Designing a Minibinder Against a Cyanobacterial Mov34/MPN/PAD-1 Family Protein

Binding a surface made largely of β-strands poses a double chemical problem: backbone groups need hydrogen-bond partners, while the intermingled nonpolar and charged side chains need complementary neighbors. The target here is a Mov34/MPN/PAD-1 family protein from Cyanophyceae, possibly a single domain of it, and the binder has 69 residues.

Target sequence: MMKASLTLQEHHYELLKELLQHDDGTEGAAYLLCGNSFIISDPWDRQEHHKFISYAVEKVPDEDVVSQSQLHITWKTDSFVKTLKQAKIRGLTVAIIHSHSDLLAFSEQDDLNEPDLVDLAKNRNGLDTNLLSLILMPSGEMIGRLSRKMCKV

Starting binder: MNPNAQVLKVRKHYGPPLVIEIDVENEEELEEVLKYWEKRNLLEKGGEIFIHFDKEDNRVVVFIIELEQ

The two are predicted to dock like this:
Amino acid sequence: MMKASLTLQEHHYELLKELLQHDDGTEGAAYLLCGNSFIISDPWDRQEHHKFISYAVEKVPDEDVVSQSQLHITWKTDSFVKTLKQAKIRGLTVAIIHSHSDLLAFSEQDDLNEPDLVDLAKNRNGLDTNLLSLILMPSGEMIGRLSRKMCKV
Amino acid sequence: MNPNAQVLKVRKHYGPPLVIEIDVENEEELEEVLKYWEKRNLLEKGGEIFIHFDKEDNRVVVFIIELEQ
């Protein structure tokens, strides 16, 4: 299986914390535009490595947010579509990031929502388009996952 | 659950990368620049090189991240 990693530059990571970490624990969301590089890391095992690097951070605008609490955030996809357009023009990959107050894991609702976001990204930017999903915790810890293919049902 | 998702290893790099920006005029120049840096990346063993083509600016952006700390 090909390895995948994202390297966050310090100033993008600090900005994400500023945008997403609220004193009251309310969840926030943002986008990260990533450059991507395809590297063979070891010529003997021929294992491929898909590497992403943070390129730009974009805020989910307040007017897109439908609701948010310490347990969820829901927003309209208008800004996601605009971000996808910019990513396509520049050859970048989009990451969707939201914060959790308590759980360093993707929730059941995150799992239910993600296929629709992946499909939207591919419908707009092409079937070869990847989507990254990230969670940011109050501690600053992050987890992520990569979707390369349309979900099979 | 999304059965087609895979784990993405997330890491944070403290300190600025070296950034090299290379304007290209056409597809031939682009290919030459990409081949050079891809070859350079295969030969580098003590750091990481990220190579991205910004289509809007017609610019290859190379990030070089040192692994020494």
């Amino acid at each position: 299986m090909m390895k995948a990693s994202l390297t966050l530059q310090e100033h993008h990571y600090e900005l994400l914390k500023e945008l997403l970490q609220h004193d009251d624990g309310t969840e926030g969301a943002a986008y990260l535009l990533c450059g991507n590089s395809f590297i063979i890391s070891d010529p003997w095992d021929r294992q491929e490595h898909h590497k992403f690097i943070s390129y730009a951070v974009e805020k989910v605008p307040d007017e897109d947010v439908v609701s948010q609490s310490q347990l969820h955030i829901t927003w309209k996809t208008d800004s996601f579509v605009k971000t996808l357009k910019q990513a396509k023009i520049r050859g970048l990959t989009v990451a969707i990031i939201h914060s959790h107050s308590d759980l360093l894991a993707f929730s059941e609702q995150d799992d239910l929502n993600e296929p629709d976001l992946v499909d939207l990204a591919k419908n707009r930017n092409g079937l070869d388009t990847n989507l990254l999903s990230l969670i940011l915790m109050p501690s600053g810890e992050m987890i992520g996952r990569l979707s390369r293919k349309m979900c099979k049902v | 659950m999304n059965p087609n998702a895979q784990v993405l290893k997330v890491r944070k790099h403290y300190g600025p990368p070296l950034v090299i920006e290379i304007d290209v005029e056409n597809e031939e120049e682009l290919e030459e620049v990409l081949k050079y840096w891809e070859k350079r990346n295969l030969l580098e063993k003590g750091g990481e090189i990220f190579i991205h083509f910004d289509k809007e600016d017609n610019r290859v952006v190379v990030f070089i991240i040192e692994l020494e700390q």

All structures and outcomes come from computer prediction, with nothing measured in a laboratory. Every change is made in the binder, starting from the best design so far, and is compared with that design.

1. L42T+F50I alters helix residue Leu42, which has no steady contact, and strand residue Phe50, which rests on target Thr7, Lys51, Phe52 and Ile53. Predicted affinity is about level, and the starting design stays. Ile50 retains target Lys51 and Ile53, while binder Ile65 picks up target Thr7, perhaps compensating for the missing ring.

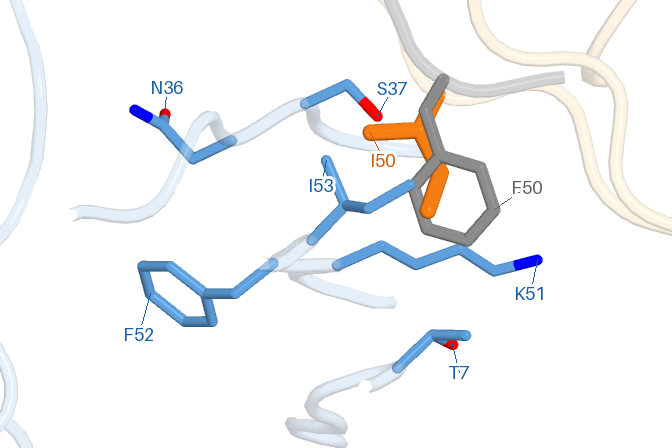
F50I near target Thr7, Lys51 and Ile53, with the old side chain gray, the new one orange and target residues blue. In every panel, a dashed line is a polar contact in that particular model; some don't hold up in repeat predictions, and the text doesn't count them.

2. M1L+H52F+F63K replaces Met1, which grazes target Asp111, and two strand residues. His52 contacts target Gly35, Gly91 and Leu92 and hydrogen-bonds to the Arg90 backbone; Phe63 covers target Ile53 and Tyr55. The expected consequence is weakened binding. No reliable pose emerges. Losing histidine's hydrogen bond or placing a charge on a nonpolar patch could be responsible.

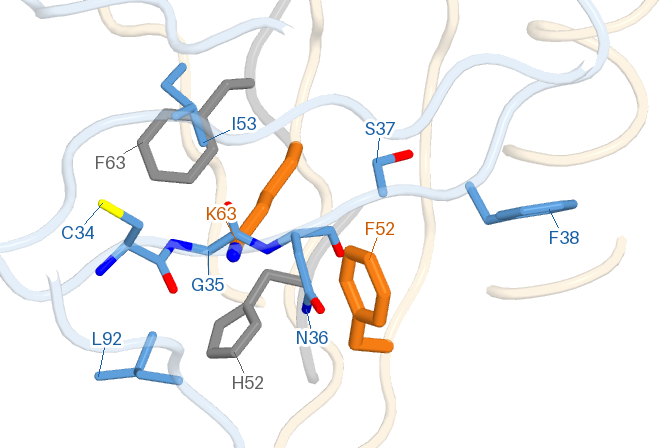
H52F and F63K overlaid on the earlier pose, near target Gly35, Ile53 and Leu92.

3. In Q6I+L8S+K12P, strand residue Gln6 hydrogen-bonds to target Met2, Leu146 and Arg148. Loop residue Leu8 nestles among target Ala4, Leu6, Phe52 and Leu132, and strand residue Lys12 touches target Tyr13 and bonds to the Gly140 backbone. The changes render the modelled binder far less sticky. Its placement becomes uncertain, plausibly because serine cannot fill leucine's pocket and proline disrupts strand pairing.

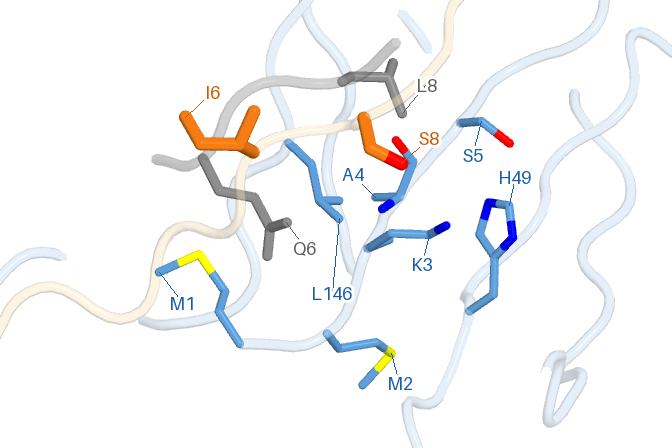
L8S and Q6I overlaid on the earlier pose, near target Met2, Ala4 and Leu146.

4. Q6Y+G15N+K55F revisits Gln6 and alters two loop residues: Gly15, whose backbone bonds to target Glu10, and Lys55, which skims target Ile89 and Arg90. This variant is predicted to bind about as tightly as the best design so far and is not kept. Tyr6 preserves backbone pairing with target Leu146, Asn15 loses its contact, and Phe55 settles against target Ile89 and Gly91. Gains and losses may cancel.

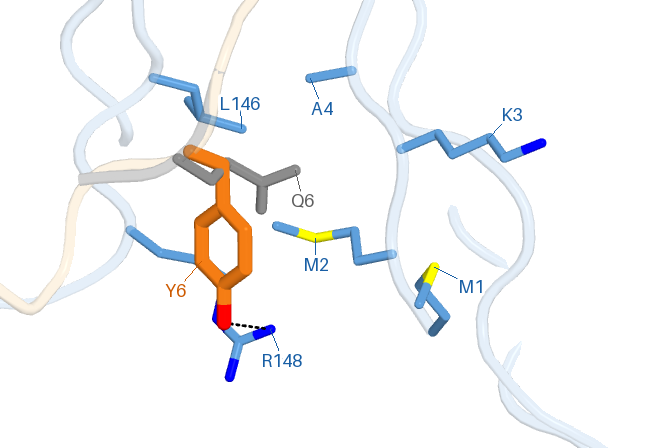
Q6Y near target Met2, Leu146 and Arg148.

5. K12E+Y14F+F63L changes Lys12 beside target Tyr13, loop residue Tyr14 against target Glu10, and Phe63 over target Ile53 and Tyr55. Predicted affinity goes down. The model finds no dependable arrangement, so the cause is unclear; reversing a charge and shrinking a nonpolar contact are both candidates.

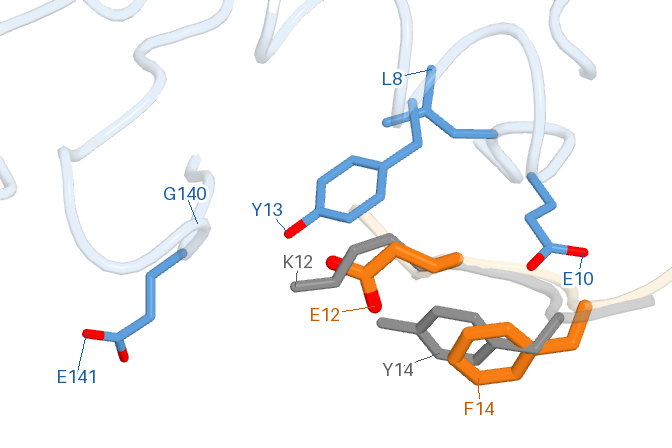
K12E and Y14F near target Glu10, Tyr13 and Gly140.

6. F50Y+K55P+F63W alters both phenylalanines flanking target Ile53, plus the lightly engaged Lys55. The computed consequence is strengthened binding, and all three changes carry forward. Tyr50 keeps the ring's contacts, reaches target Ser37 and hydrogen-bonds to target Thr7. Trp63 covers target Ile53 and Tyr55, and Pro55 meets target Arg90. The added hydroxyl and broader ring may outweigh lost contacts, including binder Glu56's salt bridge to target Arg90.

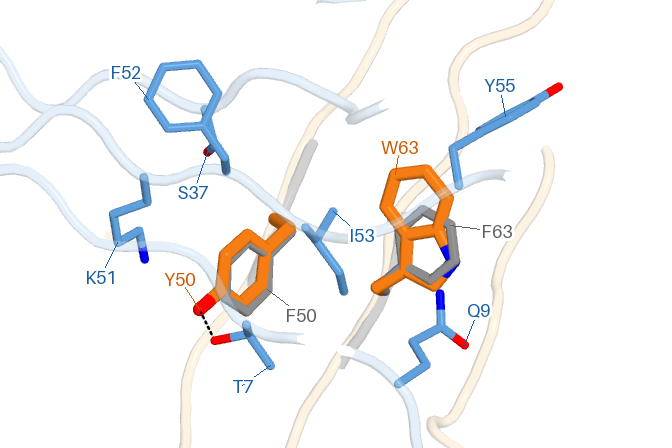
F50Y and F63W near target Thr7, Ile53 and Tyr55.

7. L8Q+Y50F+E56R replaces the pocket-filling Leu8, the Tyr50 bonded to target Thr7, and loop residue Glu56, which lies against target Ile89 and Arg90. The modelled binder becomes much less sticky. No trustworthy pose results. Glutamine would bring a polar amide into a nonpolar pocket, and Arg56 could repel target Arg90.

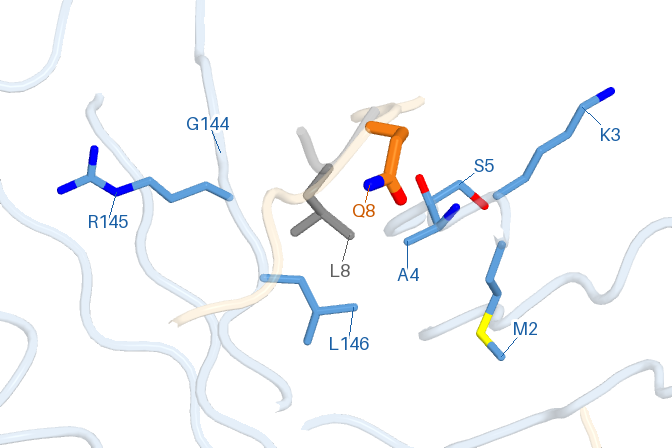
L8Q overlaid on the earlier pose, near target Ala4, Gly144 and Leu146.

8. L8N+K9R+E38Q changes Leu8, strand residue Lys9, whose backbone pairs with target Ala4 and Leu6, and helix residue Glu38, which has no steady partner. The variant is expected to bind far less tightly than the best design so far. It cannot be placed reliably. Since the other two changes are chemically mild, suspicion falls on the polar Asn8.

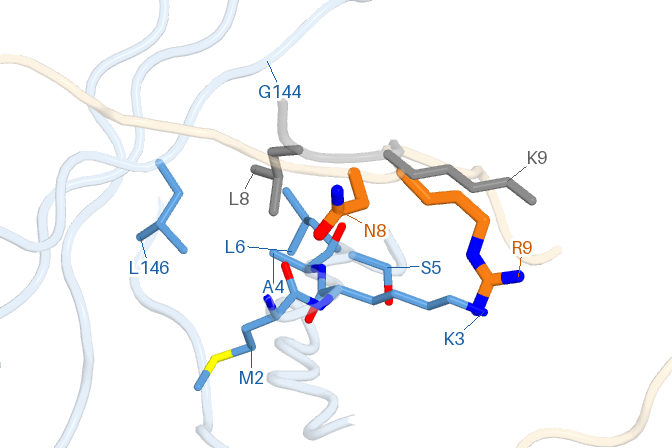
L8N and K9R overlaid on the earlier pose, near target Ala4, Ser5 and Leu6.

9. V7T+N41D involves two marginal contacts: strand residue Val7 brushes target Ala4, Gly144 and Arg145, and helix residue Asn41 brushes target Ile39 and Lys51. Predicted affinity goes up, and both changes are kept. Thr7 remains peripheral in the binder, whereas Asp41 rests on target Ile39 and forms a salt bridge with target Lys51. That charge pair is the likelier explanation.

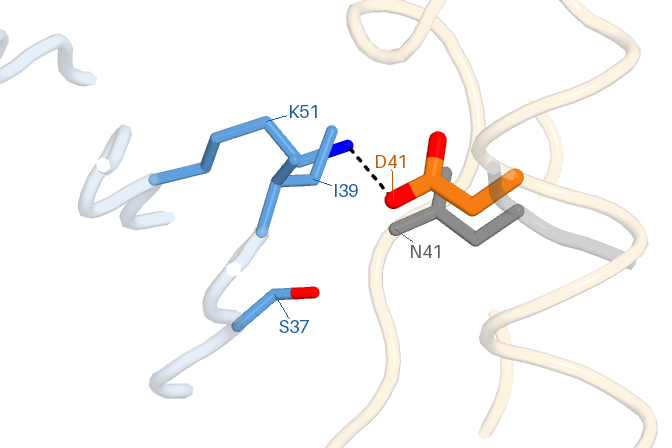
N41D near target Ser37, Ile39 and Lys51.

10. L8N+Y50E+P55K replaces Leu8 in its pocket, Tyr50 across target Lys51, Phe52 and Ile53, and Pro55 against target Arg90. The expected consequence is greatly weakened binding. The pose is unresolved. Two nonpolar contacts turn polar together, probably costing packing at both sites.

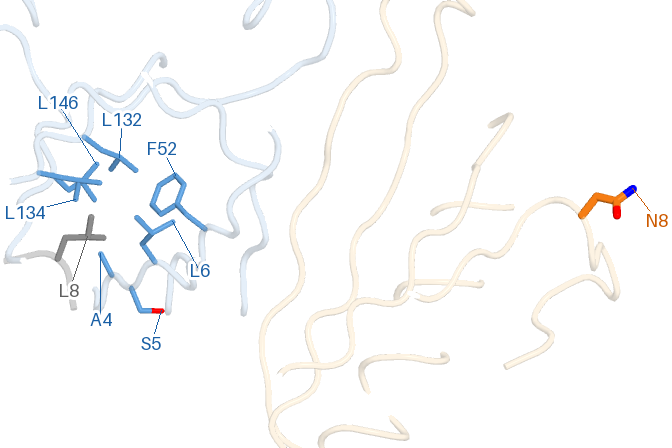
L8N overlaid on the earlier pose, near target Leu6, Phe52 and Leu132.

11. G46I+D54L changes loop residue Gly46, which only grazes target Ile39 and Lys51, and strand residue Asp54, salt-bridged to target Arg90. The pair renders the modelled binder less sticky. Ile46 finds no steady partner and Leu54 makes only glancing contact, suggesting that nonpolar bulk here does not repay the lost charge pair.

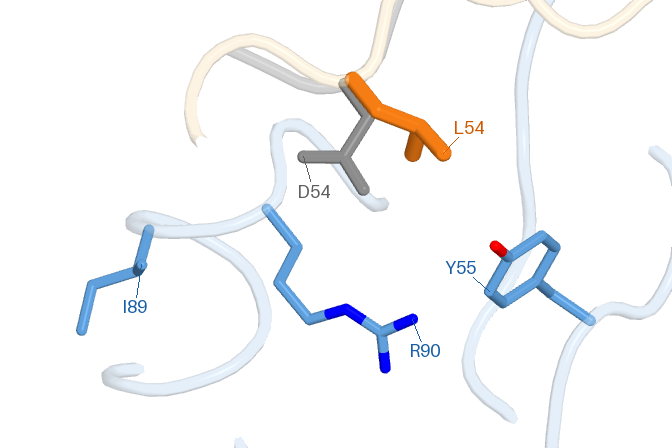
D54L near target Tyr55, Ile89 and Arg90.

12. L8N+G46F+F53Y alters Leu8, the peripheral Gly46 and strand residue Phe53, which skims target Arg90. The variant is predicted to bind far less tightly than the best design so far. Asn8 keeps its backbone bond to target Gly144 but packs only against Ala4, and binder Asn2 loses its bonds to target Glu114 and Ser147. Neither new ring gains a firm contact. Backbone pairing apparently cannot make up for a vacated pocket.

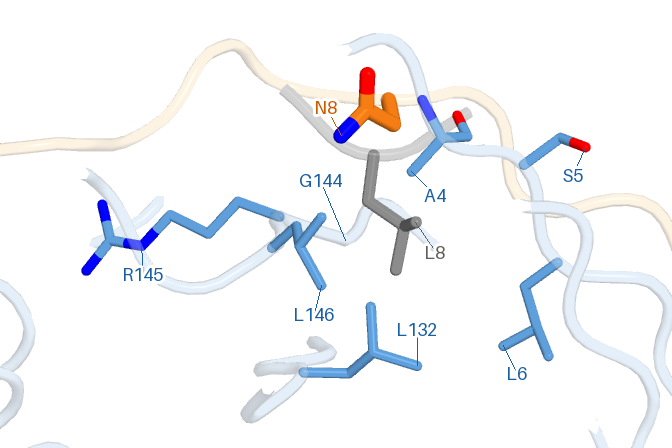
L8N near target Ala4, Leu6, Leu132 and Gly144.

13. A5F+F53L changes strand residue Ala5, which sits against target Arg145, and again Phe53. Predicted affinity falls sharply. Phe5 reaches target Glu114, Val118 and Ser147, but the binder shifts, losing Asn2's hydrogen bonds and Asp41's salt bridge; Leu53 has no steady contact. The ring may be too large to fit without displacing the binder.

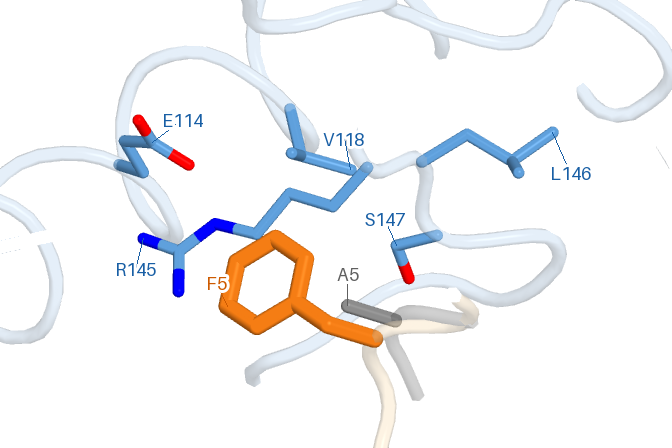
A5F near target Glu114, Val118, Arg145 and Ser147.

14. K12V+H13L+E56F replaces Lys12 beside target Tyr13, strand residue His13, backbone-paired with target Leu8 and Glu10, and Glu56 against target Ile89 and Arg90. The computed consequence is strengthened binding, so all three are adopted. The new residues keep these partners, although the bond to target Gly140 disappears, and binder Arg11 gains a hydrogen bond to target Thr7. Valine's preference for strands and better nonpolar packing may help, but the contacts alone do not explain the gain.

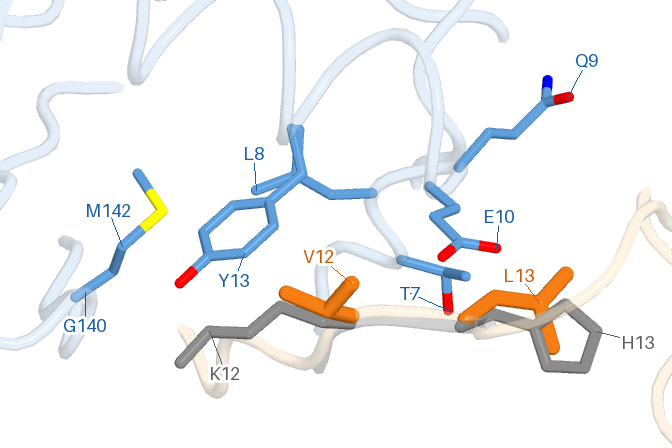
H13L and K12V near target Leu8, Glu10 and Tyr13.

15. R11E+L13H+Y14E alters strand residue Arg11, which pairs with target Leu6 and Leu8 and bonds to Thr7, along with the backbone-paired Leu13 and the Tyr14 against target Glu10. These changes leave the modelled binder less sticky. Backbone pairing survives, but Glu11 loses target Thr7 and Glu14 scarcely reaches target Glu10, whose like charge may repel it.

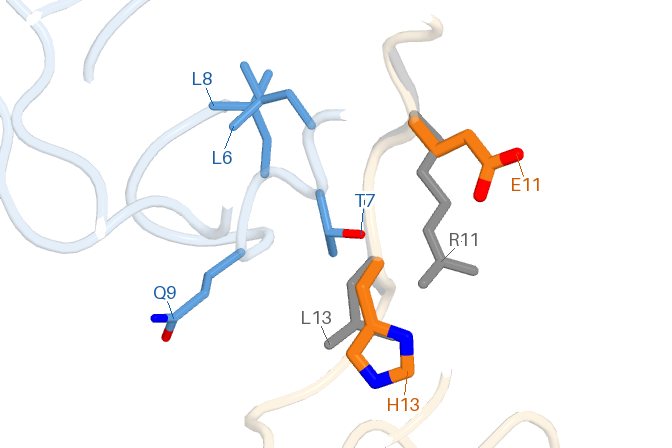
R11E and L13H near target Leu6, Thr7 and Leu8.

16. A5S+V61I+L67R changes Ala5 against target Arg145, plus strand residue Val61 and loop residue Leu67, neither in steady contact. The variant may well bind more tightly, according to the model, and becomes the best design so far. Ser5 hydrogen-bonds to target Glu114 and Ser147, Arg67 lies on target Trp44, and Ile61 grazes target Tyr55. A small hydroxyl seems suited to this polar niche, though arginine against an aromatic ring could also contribute.

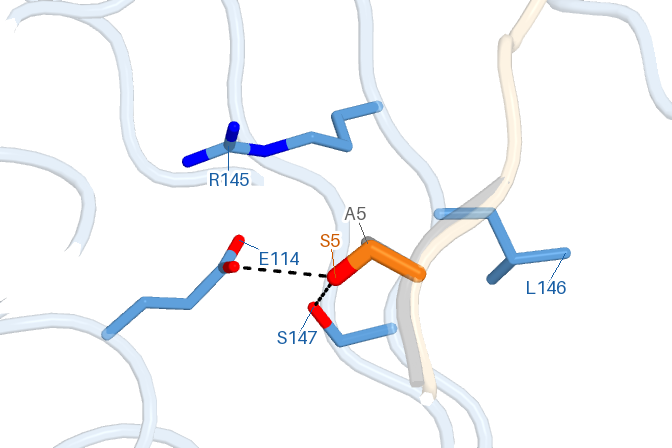
A5S near target Glu114, Arg145 and Ser147.

17. R11Q+Y14K+K45P replaces Arg11 at target Thr7, Tyr14 at target Glu10 and loop residue Lys45, which brushes target Pro43. Predicted affinity declines. Gln11 retains arginine's contacts, but Lys14 makes little contact despite its complementary charge, Pro45 has no steady partner, and binder Arg67 leaves target Trp44. Lost packing is a plausible cause.

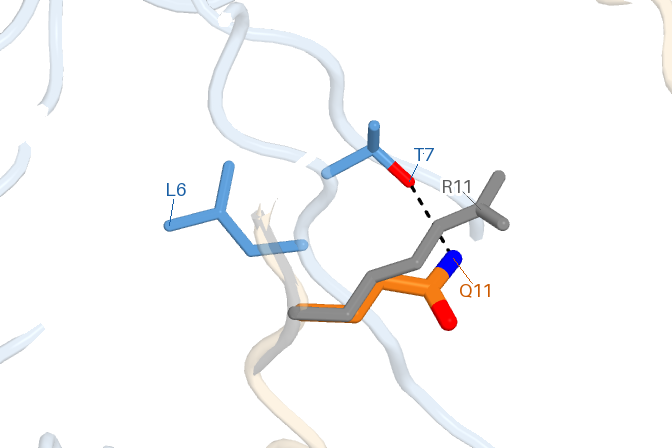
R11Q near target Leu6 and Thr7.

18. S5P+R11Q changes Ser5, bonded to target Glu114 and Ser147, and again Arg11. The expected consequence is weakened binding. Gln11 once more preserves the contacts, while Pro5 keeps only target Arg145 and binder Asn2 loses its bonds to target Asp111 and Glu114. The broken polar network is the likelier cause, although an effect of Gln11 cannot be excluded.

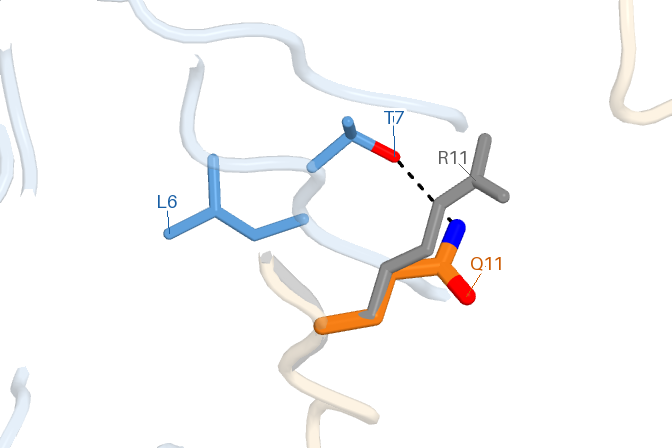
R11Q beside target Leu6 and Thr7.

The best design overall comes from trial 16 and carries A5S+V7T+K12V+H13L+N41D+F50Y+K55P+E56F+V61I+F63W+L67R. It has a confidently modelled interface and is predicted to bind far better than the start.

Final binder: MNPNSQTLKVRVLYGPPLVIEIDVENEEELEEVLKYWEKRDLLEKGGEIYIHFDPFDNRVIVWIIEREQ

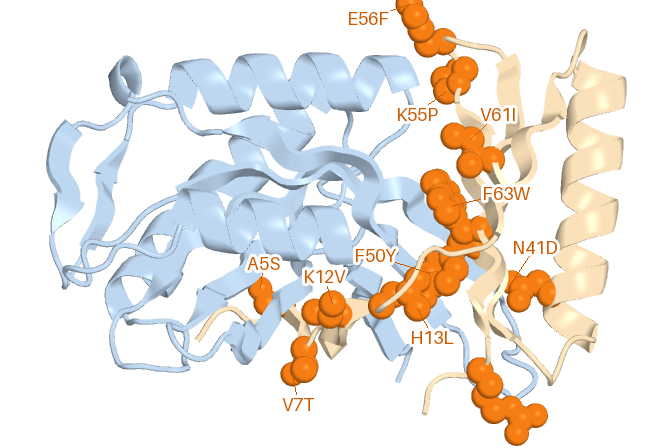
The final complex, with the target pale blue, the binder pale orange and side chains that differ from the start as orange spheres.

Because changes always come in groups, individual preferences remain inferences. The predictions favor a binder whose residues 6 to 13 pair with the target backbone at Ala4, Leu6, Leu8, Glu10, Gly144 and Leu146, with leucine at binder position 8 filling the nonpolar pocket. They favor aromatics at binder positions 50 and 63 around target Ile53, and at 14 against target Glu10. Nonpolar side chains suit positions 12, 13 and 56.

On the polar side, the predictions favor serine at position 5 for target Glu114 and Ser147, a hydrogen-bonding side chain at 11 for target Thr7, and aspartates at 41 and 54 for target Lys51 and Arg90. They disfavor a large ring or proline at 5, acids at 11 and 14, and added bulk at 46. Above all they disfavor a polar side chain at 8, since every variant carrying one is predicted to bind far more weakly.